Student: The target is a phage protein, possibly one domain of a longer one. The binder is an antibody Fv, with a heavy chain (H:) and a light chain (L:).

Target: MGLLPARTAVLNYMSTVDEADTQQVMLALKSQYGREKQFTEPLFLEHLMSLECNGYLEQTGYDLDELGNLRIRYKITEDGQSAVEKYVVKEFRH

Starting design: VH: EVQLQQSGAELARPGASVKLSCKASGYTFTKRHIQWVKQRPGQGLEWIGAISQRNGLARYIQNFKGKATLTADKSSSTAYMQLSSLASEDSAVYYCARLGPGSILITLAYWGQGTSVTVSS VL: DIVMTQSPASLSMAIGEKVTIRCITSTDVENAVNWYQQKPGEPPKLLISEASKLAPGVPSRFSSSGYGTDFVFTIENMLSEDVADYYCLQTFFLPLTFGGGTKLEIK

Folding the sequences together gives this model.
């Protein structure tokens, strides 16, 4: 019944893809988290920035979307992958 | 053992620049970002920003953009902070710190001993 | 920026008494609060992370609890070696922000 904390779910998703931006992460988590009050683009950007600051993600590039908004891409680091294996795998699979 | 060894005290005139160093040992330097924190005499702690040693990208709190420049040298496992256009409010102890292991959330677990900067007015 | 309102600003306690320090955050930070001890001339030392997780080597007389916006730090049975400044830190949002500190002294 319980959902992972949103920031943890973001990191877990990032472990399954080569890279992603905020919109791709939100799209992937929408079915599980889309009804949550905190399912907003500003907060998901905060999740990604904080995970990057913690060394679990790294920024891989940026571009502009069709509307001219900045789009930043991230990928998981080795330390981020280890964190997923330690904290998510046990709760998620066992 | 994780250790962060900071450079010695600095005495500077207004308008000058200083470059502080933070030499890391006991871990793979590029795995964890170095954070920087300011503490003015008799006052609390203020986070300045962080640098990724993997790609050299730095993040700063707004108040320190243009004031602080964070860099890192992988070959010497040393992070640097340059403070420019020094003024009296820049007199403080500056700490480097590193993130702790095993948490999804940021933790400042390992700290250098601090470098005192005094700007004579 | 997230404001951390730490209280009290100073506290005098006798050896053996219970110390209580509080931090109130301006917005929900979940359990992303750390507590630090700082003695004169020394860097801050991490005591507690994630609101309640005791750092390695820290005595069990130190504890903390909280979630969201209201956090409490406790020292059971104060010792003379506990004289220091104490700070909370929220780590949910960038920039990281510290509480104003609590100076703990012996009565």
């Amino acid at each position: 019944m319980g959902l992972l904390p949103a920031r943890t779910a973001v990191l877990n998703y990032m472990s399954t893809v080569d890279e992603a931006d905020t919109q791709q992460v939100m799209l992937a988590l929408k079915s599980q988290y889309g009804r949550e009050k905190q399912f907003t683009e500003p907060l998901f950007l905060e999740h990604l920035m904080s995970l990057e600051c913690n060394g679990y993600l790294e920024q891989t590039g940026y571009d502009l979307d069709e509307l001219g908004n900045l789009r930043i891409r991230y990928k998981i680091t080795e330390d981020g992958q280890s964190a997923v294996e330690k904290y998510v795998v046990k709760e998620f699979r066992h | 053992e994780v250790q962060l060894q900071q450079s010695g005290a600095e005495l500077a005139r207004p308008g000058a620049s200083v470059k502080l160093s933070c030499k890391a040992s006991g871990y793979t330097f590029t795995k964890r970002h170095i954070q920087w924190v300011k503490q003015r005499p008799g006052q609390g702690l203020e986070w300045i920003g962080a640098i990724s040693q993997r790609n050299g990208l730095a993040r700063y709190i707004q108040n320190f953009k243009g004031k602080a420049t964070l860099t890192a040298d992988k070959s010497s496992s040393t992070a640097y902070m340059q403070l420019s256009s020094l003024a009296s409010e820049d007199s403080a102890v500056y700490y480097c710190a590193r993130l702790g292991p095993g948490s999804i959330l940021i933790t400042l677990a390992y700290w250098g001993q601090g470098t005192s900067v005094t700007v004579s007015s | 920026d997230i404001v951390m309102t730490q209280s009290p600003a100073s506290l005098s306690m006798a050896i053996g008494e219970k110390v209580t320090i509080r931090c109130i955050t301006s917005t929900d930070v979940e359990n992303a609060v750390n507590w630090y001890q700082q003695k004169p001339g020394e860097p801050p030392k991490l005591l507690i992370s994630e609101a309640s997780k005791l750092a390695p080597g820290v005595p069990s007389r130190f504890s903390s609890s909280g979630y969201g916006t209201d956090f409490v730090f406790t020292i059971e049975n104060m010792l003379s070696e506990d004289v220091a400044d104490y700070y909370c830190l929220q780590t949910f949002f960038l920039p990281l922000t510290f509480g104003g500190g609590t100076k703990l002294e012996i009565k």

What part of the target does the starting design sit on?

Tutor: A mostly helical surface. The heavy chain covers the stretch from E52 to Y56 and reaches Q59, T77, D79 and Y87, while the light chain sits on R7, L43, E46 and M49. The site mixes greasy residues (L43, M49, C53) with charged ones: R7 is positive, and E46, E52 and D79 are negative. Names without a prefix are the target's, and antibody residues are numbered straight along each chain, not by an antibody scheme. The structures and the binding outcomes alike are computed, not measured in a laboratory, so whether any of these designs really binds is unknown.

Student: Take a variant with two mutations, H:S103→D in the third heavy loop (CDR-H3) and L:F93→I in the third light loop (CDR-L3). How does it compare with the starting design?

Tutor: It ranks far worse, so the starting design stays the best design so far. There, the backbone of H:S103 hydrogen-bonds to N54 and Y56, and L:F93 packs on L43 and E46. With both mutations, the model finds no placement it trusts, so there are no new contacts to read. Aspartate adds a charge and isoleucine removes an aromatic ring, but the pair can't tell us which matters.

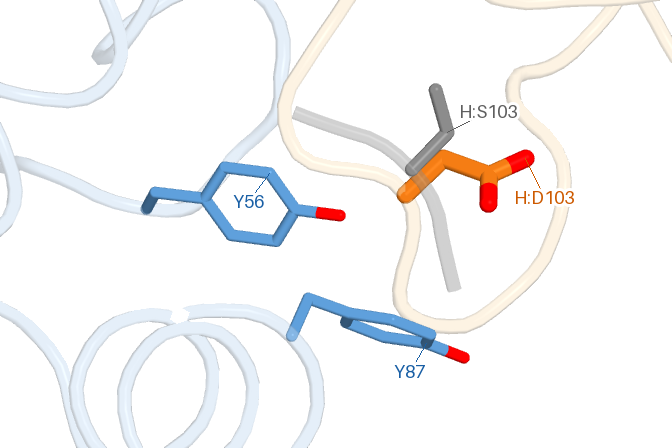
Close-up of H:S103→D, with the old side chain in gray, the new one in orange and the target's Y56 and Y87 in blue. The close-ups each come from a single predicted structure, whose polar contacts are dashed; the text counts only contacts that most of the models share.

Student: Next door, what does H:G102→D do on its own?

Tutor: Predicted affinity is about unchanged, and the mutation is not carried forward. H:G102 reaches Y87 through its backbone, and H:D102 keeps that hydrogen bond. Probably the side chain matters little here because the contact doesn't use it. One loss appears elsewhere: the side chain of H:R32 no longer hydrogen-bonds to the backbone of N54.

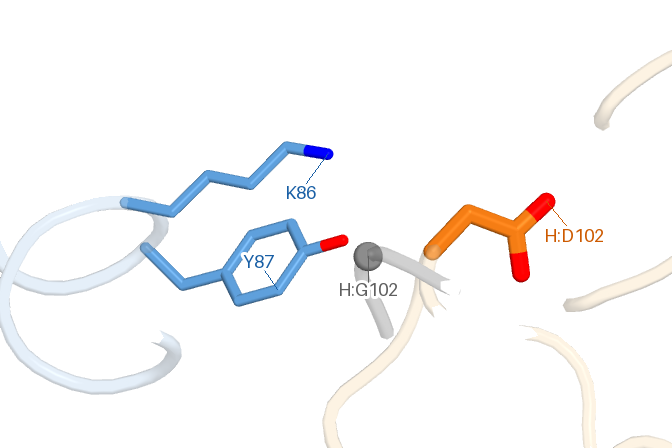
Close-up of H:G102→D with the target's K86 and Y87.

Student: Now a variant pairing H:R32→M in the first heavy loop (CDR-H1) with L:F92→T in CDR-L3?

Tutor: By the model, it is far less likely to bind, and the starting design remains the best. H:R32 holds the backbone of N54 with its side chain, and L:F92 packs on R7 while its backbone hydrogen-bonds to the same residue. No trustworthy pose comes back for the variant. Methionine can't replace arginine's hydrogen bond, and threonine is much smaller than phenylalanine, so either change could plausibly hurt.

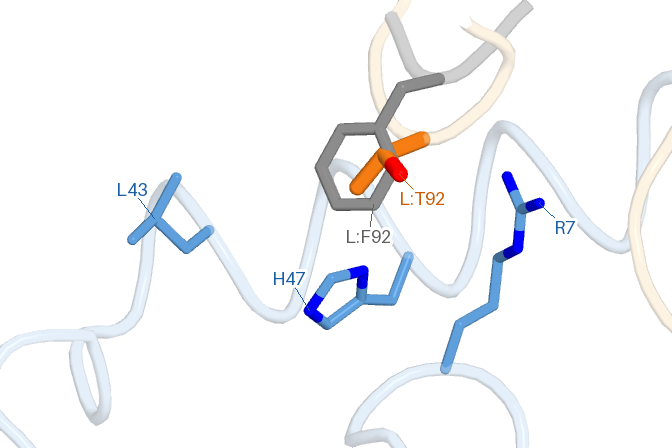
Close-up of L:F92→T with the target's R7, L43 and H47.

Student: What if L:F92 becomes isoleucine instead, together with L:T91→K?

Tutor: This variant is expected to be a much weaker binder, so neither mutation is kept. L:T91 makes only marginal contact with R7, whereas L:F92 packs on it. The prediction again leaves the variant's interface unresolved. A lysine beside the positively charged R7 may be unwelcome, and isoleucine lacks the ring, but the two effects aren't separated.

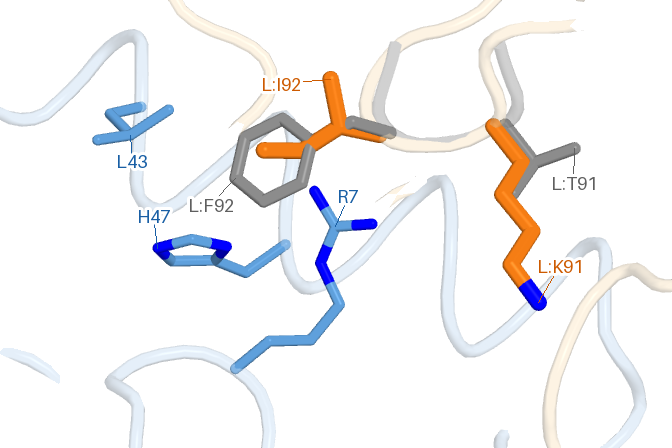
Close-up of L:F92→I and L:T91→K, laid onto the earlier design's pose, with the target's R7, L43 and H47.

Student: Back to the heavy chain: H:K31→Y in CDR-H1 with H:S103→F in CDR-H3?

Tutor: Predicted affinity decreases sharply, and the best design so far is still the starting one. This time there is a pose to read. H:Y31 packs on D79, as H:K31 did. H:F103 packs on T8, A83, Y87 and V88, but the backbone bonds of H:S103 to N54 and Y56 are gone. Nearby, H:G102 switches its backbone bond from Y87 to Y56, H:I104 newly packs on T8 and L51, and H:L105 loses its backbone bond to N54. The bulky phenylalanine may be shifting the loop, though the pairing leaves that unproven.

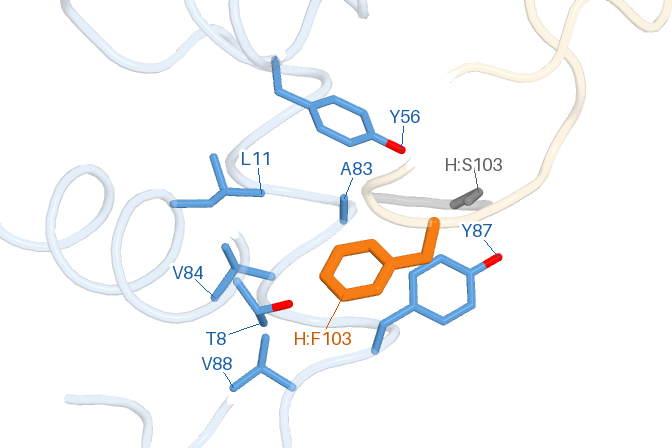
Close-up of H:S103→F with the target's T8, L11, Y56, A83, V84, Y87 and V88.

Student: And H:S103→M combined with L:F92→E?

Tutor: It ranks far below the best design so far, which doesn't change. The starting contacts at stake are the backbone bonds of H:S103 to N54 and Y56, and the packing and backbone bond of L:F92 at R7. Glutamate's negative charge might seem to suit R7, yet the model can't place this variant with confidence. The contacts therefore don't explain the result.

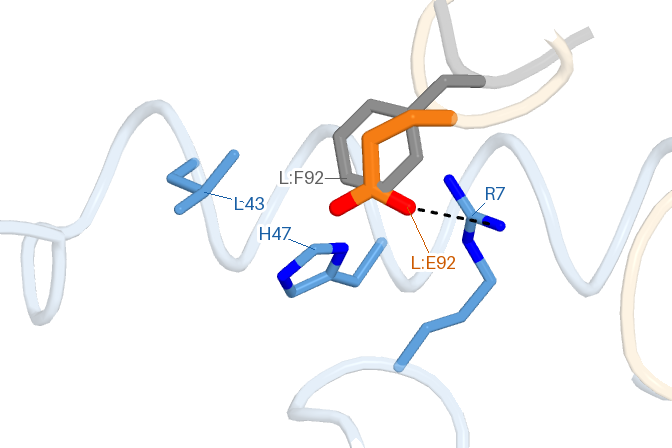
Close-up of L:F92→E with the target's R7, L43 and H47.

Student: Consider H:K31→H in CDR-H1 plus H:L57→F in the second heavy loop (CDR-H2).

Tutor: The model makes this variant more likely to bind. It becomes the best design so far, and both mutations are carried forward. The contacts hardly move: H:H31 packs on D79 as the lysine did, and H:F57 packs on Q59 as the leucine did. The backbone bond from H:L105 to N54 even disappears. Phenylalanine's larger surface may help against Q59, but the listed contacts don't show the source of the gain, nor which mutation supplies it.

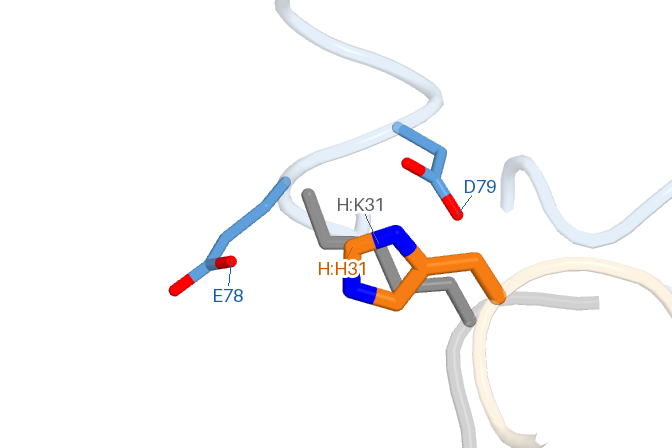
Close-up of H:K31→H with the target's E78 and D79.

Student: On that new design, what follows from H:I104→V, a trim in CDR-H3?

Tutor: No real change in predicted affinity, so isoleucine stays. H:I104 packs on R7 and Y87, and its backbone bonds to N54. H:V104 keeps the backbone bond but packs on L51 and Y56 instead, while H:H33 stops packing on E52. Valine is only slightly smaller, which may be why the site accepts it.

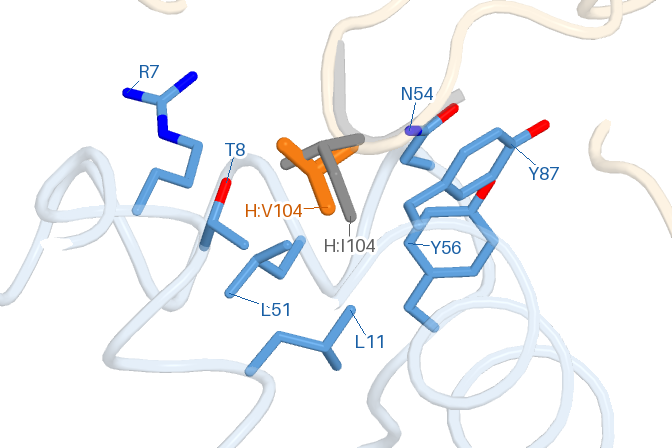
Close-up of H:I104→V with the target's R7, T8, L11, L51, N54, Y56 and Y87.

Student: H:I104→L keeps the side chain the same size. How does that rank?

Tutor: Far worse, and it is set aside. The packing on R7 and Y87 and the backbone bond to N54 can't be traced in the variant, because no reliable pose emerges. Leucine matches isoleucine in size and greasiness, so neither property explains the drop. Only the side chain's shape differs, and the contacts don't show how that matters.

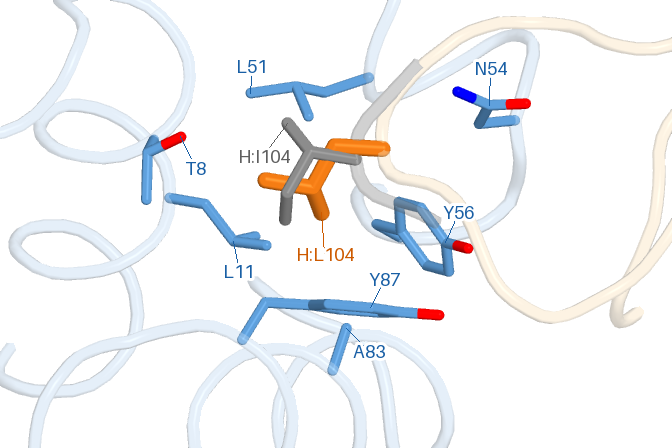
Close-up of H:I104→L with the target's T8, L11, L51, N54, Y56, A83 and Y87.

Student: What about a much larger residue there, H:I104→W?

Tutor: It is expected to be a far weaker binder, so H:I104 stays in the best design so far. As with leucine, the model offers no dependable interface in place of the contacts with R7, Y87 and N54. Tryptophan's bulk is a likely reason, since the residue it replaces is much smaller.

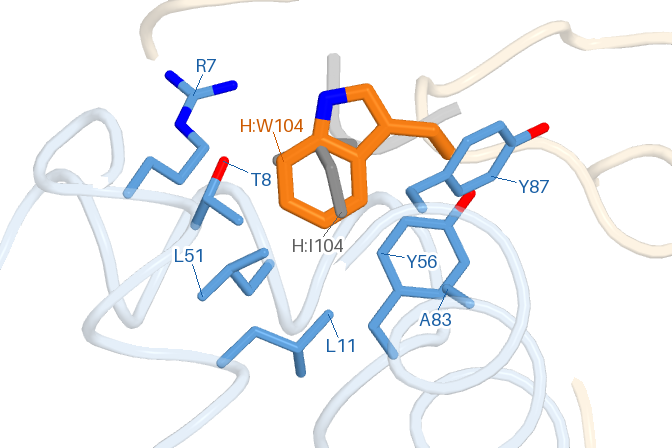
Close-up of H:I104→W with the target's R7, T8, L11, L51, Y56, A83 and Y87.

Student: Moving to CDR-H1, what does H:H33→P do?

Tutor: Predicted affinity increases, and H:P33 is carried forward in a new best design. H:H33 packs on E52, C53 and G55, and its side chain hydrogen-bonds to the backbone of C53. H:P33 gives up that bond but packs on C53, N54 and G55. The side chain of H:Q35 now bonds to the backbone of C53 instead. A compact, greasy residue seems to suit this spot, perhaps because a neighbor can take over the polar contact.

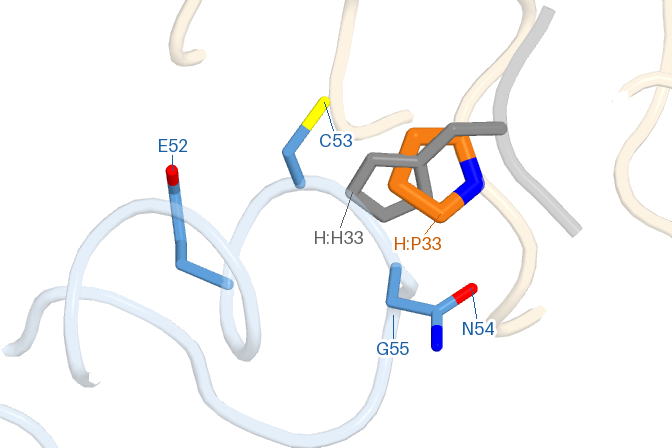
Close-up of H:H33→P with the target's E52, C53, N54 and G55.

Student: Then H:L99→I in CDR-H3 with L:L94→G in CDR-L3?

Tutor: This one is much less likely to bind, by the model, and the best design so far holds. H:I99 still packs on N54, as H:L99 does. L:G94 keeps the backbone bond to E46 but loses leucine's packing on M49 and C53, as expected when a side chain is removed. H:R54 gains packing on T77, while H:Q35 loses its bond to C53 and H:F57 its packing on E52. The missing leucine is a plausible cause, but not an isolated one.

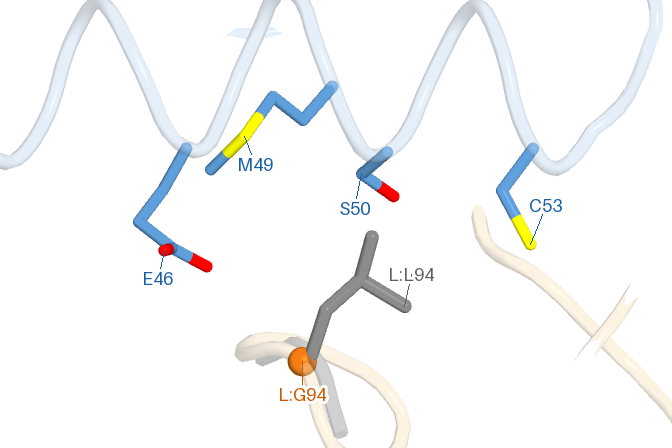
Close-up of L:L94→G with the target's E46, M49, S50 and C53.

Student: Suppose H:I104→V returns, now with H:T30→K in CDR-H1.

Tutor: The pair ranks better, so H:K30 and H:V104 both enter the best design so far. Neither H:T30 nor H:K30 holds a steady contact with the target. H:V104 keeps isoleucine's packing on R7 and its backbone bond to N54. Elsewhere, H:R32 now packs on D79 and the framework residue H:W47 on C53. Valine alone made no real difference in an earlier design, but that background had H:H33, so the credit can't be assigned.

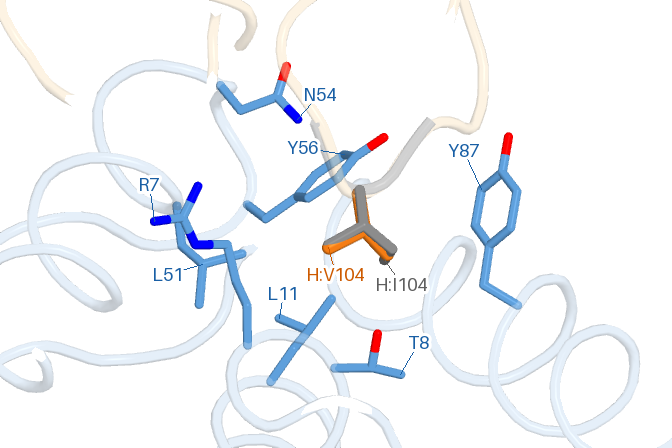
Close-up of H:I104→V with the target's R7, T8, L11, L51, N54, Y56 and Y87.

Student: In the light chain, what does L:F93→L do by itself?

Tutor: It makes a far weaker binder in the prediction, and phenylalanine stays. L:F93 packs on L43 and E46, while L:L93 reaches only E46. L:F92 also stops packing on R7, and H:W47 on C53. Leucine is greasy too, so the smaller size and missing ring are the likely problem.

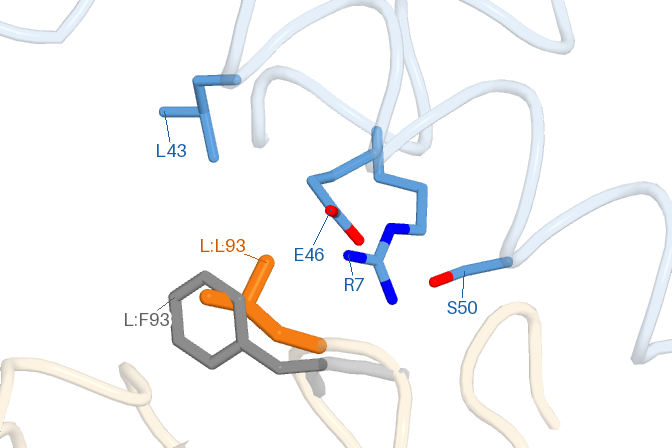
Close-up of L:F93→L with the target's R7, L43, E46 and S50.

Student: And H:F57→H in CDR-H2 with H:V104→F in CDR-H3?

Tutor: Predicted affinity decreases, though not drastically, and neither mutation is kept. H:H57 swaps packing on Q59 for a hydrogen bond to E52. H:F104 keeps its contacts with R7 and N54 and spreads over T8, L11, L51, Y56 and Y87. H:N55 gains a side-chain bond to the backbone of Q59, and H:W47 loses C53. More contact goes with a worse rank here. Phenylalanine may be too bulky at 104, but the listed contacts don't settle it.

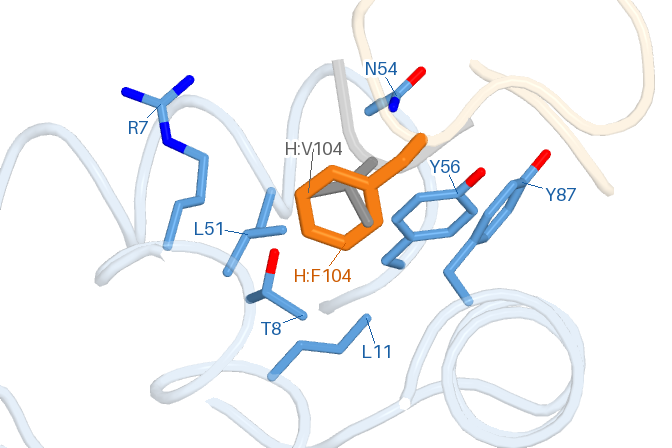
Close-up of H:V104→F with the target's R7, T8, L11, L51, N54, Y56 and Y87.

Student: How does H:R32→M fare with L:F93→I?

Tutor: It ranks far worse, leaving the best design so far in place. H:R32 hydrogen-bonds to the backbone and side chain of N54 and packs on D79; H:M32 keeps only the packing. L:I93 still touches E46 but not L43. H:P33 gains packing on C53 and N54, and H:V104 on L11, but H:W47 loses C53, H:S103 loses its backbone bond to N54, and L:F92 loses its packing on R7. Methionine's inability to replace arginine's hydrogen bonds probably contributes, alongside the lost aromatic ring.

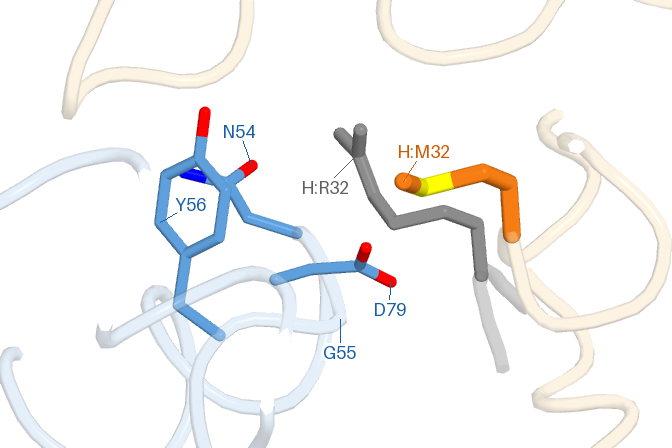
Close-up of H:R32→M with the target's N54, G55, Y56 and D79.

Student: What about H:Q35→H in CDR-H1 with H:R59→D in CDR-H2?

Tutor: The variant is far less likely to bind, by the model, and is dropped. H:H35 gains a side-chain bond to the backbone of C53, where H:Q35 had only slight contact. H:R59 packs on M49 and forms a salt bridge with E52; H:D59 loses the bridge and barely meets M49. H:P33 gains packing on C53 and H:L105 a backbone bond to N54, while H:W47 loses C53. Placing a negative charge near E52 is the likeliest trouble, though the mutations came together.

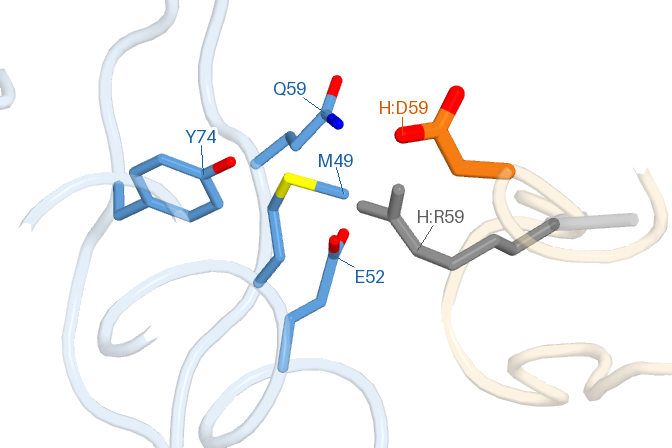
Close-up of H:R59→D with the target's M49, E52, Q59 and Y74.

Student: And H:L99→I alone?

Tutor: It is expected to be a weaker binder, so leucine stays. H:I99 packs on N54 just as H:L99 does, and H:P33 gains packing on C53 and N54. But H:R32 loses its hydrogen bonds to N54 and its packing on D79. That loss may account for the drop, although the contacts don't show why so small a change causes it.

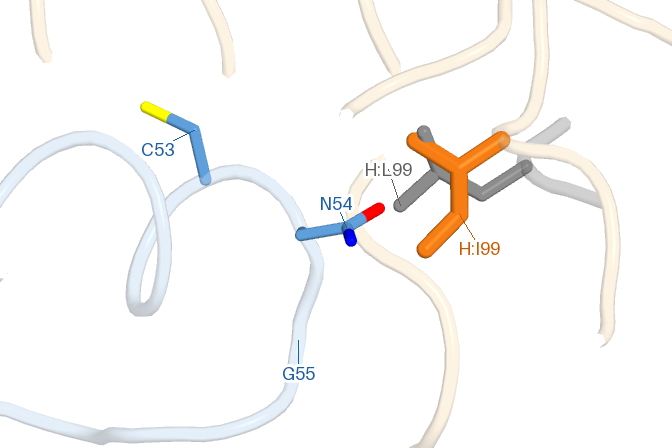
Close-up of H:L99→I with the target's C53, N54 and G55.

Student: Which design is best overall, then?

Tutor: The one with H:T30→K, H:K31→H, H:H33→P, H:L57→F and H:I104→V, its light chain unchanged. It ranks far better than the starting design in the predictions.

Final design: VH: EVQLQQSGAELARPGASVKLSCKASGYTFKHRPIQWVKQRPGQGLEWIGAISQRNGFARYIQNFKGKATLTADKSSSTAYMQLSSLASEDSAVYYCARLGPGSVLITLAYWGQGTSVTVSS VL: DIVMTQSPASLSMAIGEKVTIRCITSTDVENAVNWYQQKPGEPPKLLISEASKLAPGVPSRFSSSGYGTDFVFTIENMLSEDVADYYCLQTFFLPLTFGGGTKLEIK

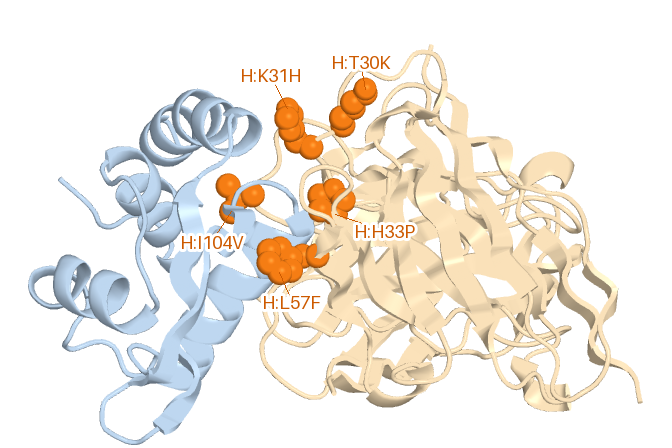
The whole final complex, with the target in pale blue, the binder in pale orange and the side chains that differ from the start as orange spheres.

Student: What does this target want from a binder?

Tutor: The predictions favor an aromatic residue at L:93, over L43 and E46: leucine alone is far worse there, and isoleucine fails in both pairings. They also favor keeping phenylalanine at L:92, on R7, and leucine at L:94, on M49 and C53, though replacements there were tried only alongside other mutations.

On the heavy chain, position 33 favors compact, greasy proline near C53 to G55, and position 104 favors valine or isoleucine. Leucine and tryptophan are far worse at 104, and phenylalanine sits in a worse pair. Leucine is preferred at H:99, even though isoleucine makes the same contact with N54. Arginine looks valuable at H:32, for N54 and D79, and at H:59, for E52, with the doubt that comes from paired mutations. H:S103 is best left alone, since every variant that changed it ranks far worse, always with a partner. H:102 tolerates aspartate, because its contact runs through the backbone.

The things to avoid are bulk at H:104, a negative charge facing E52, and the loss of aromatic rings from the light chain. Nor should contacts be taken as a score: some variants gain them and still rank worse.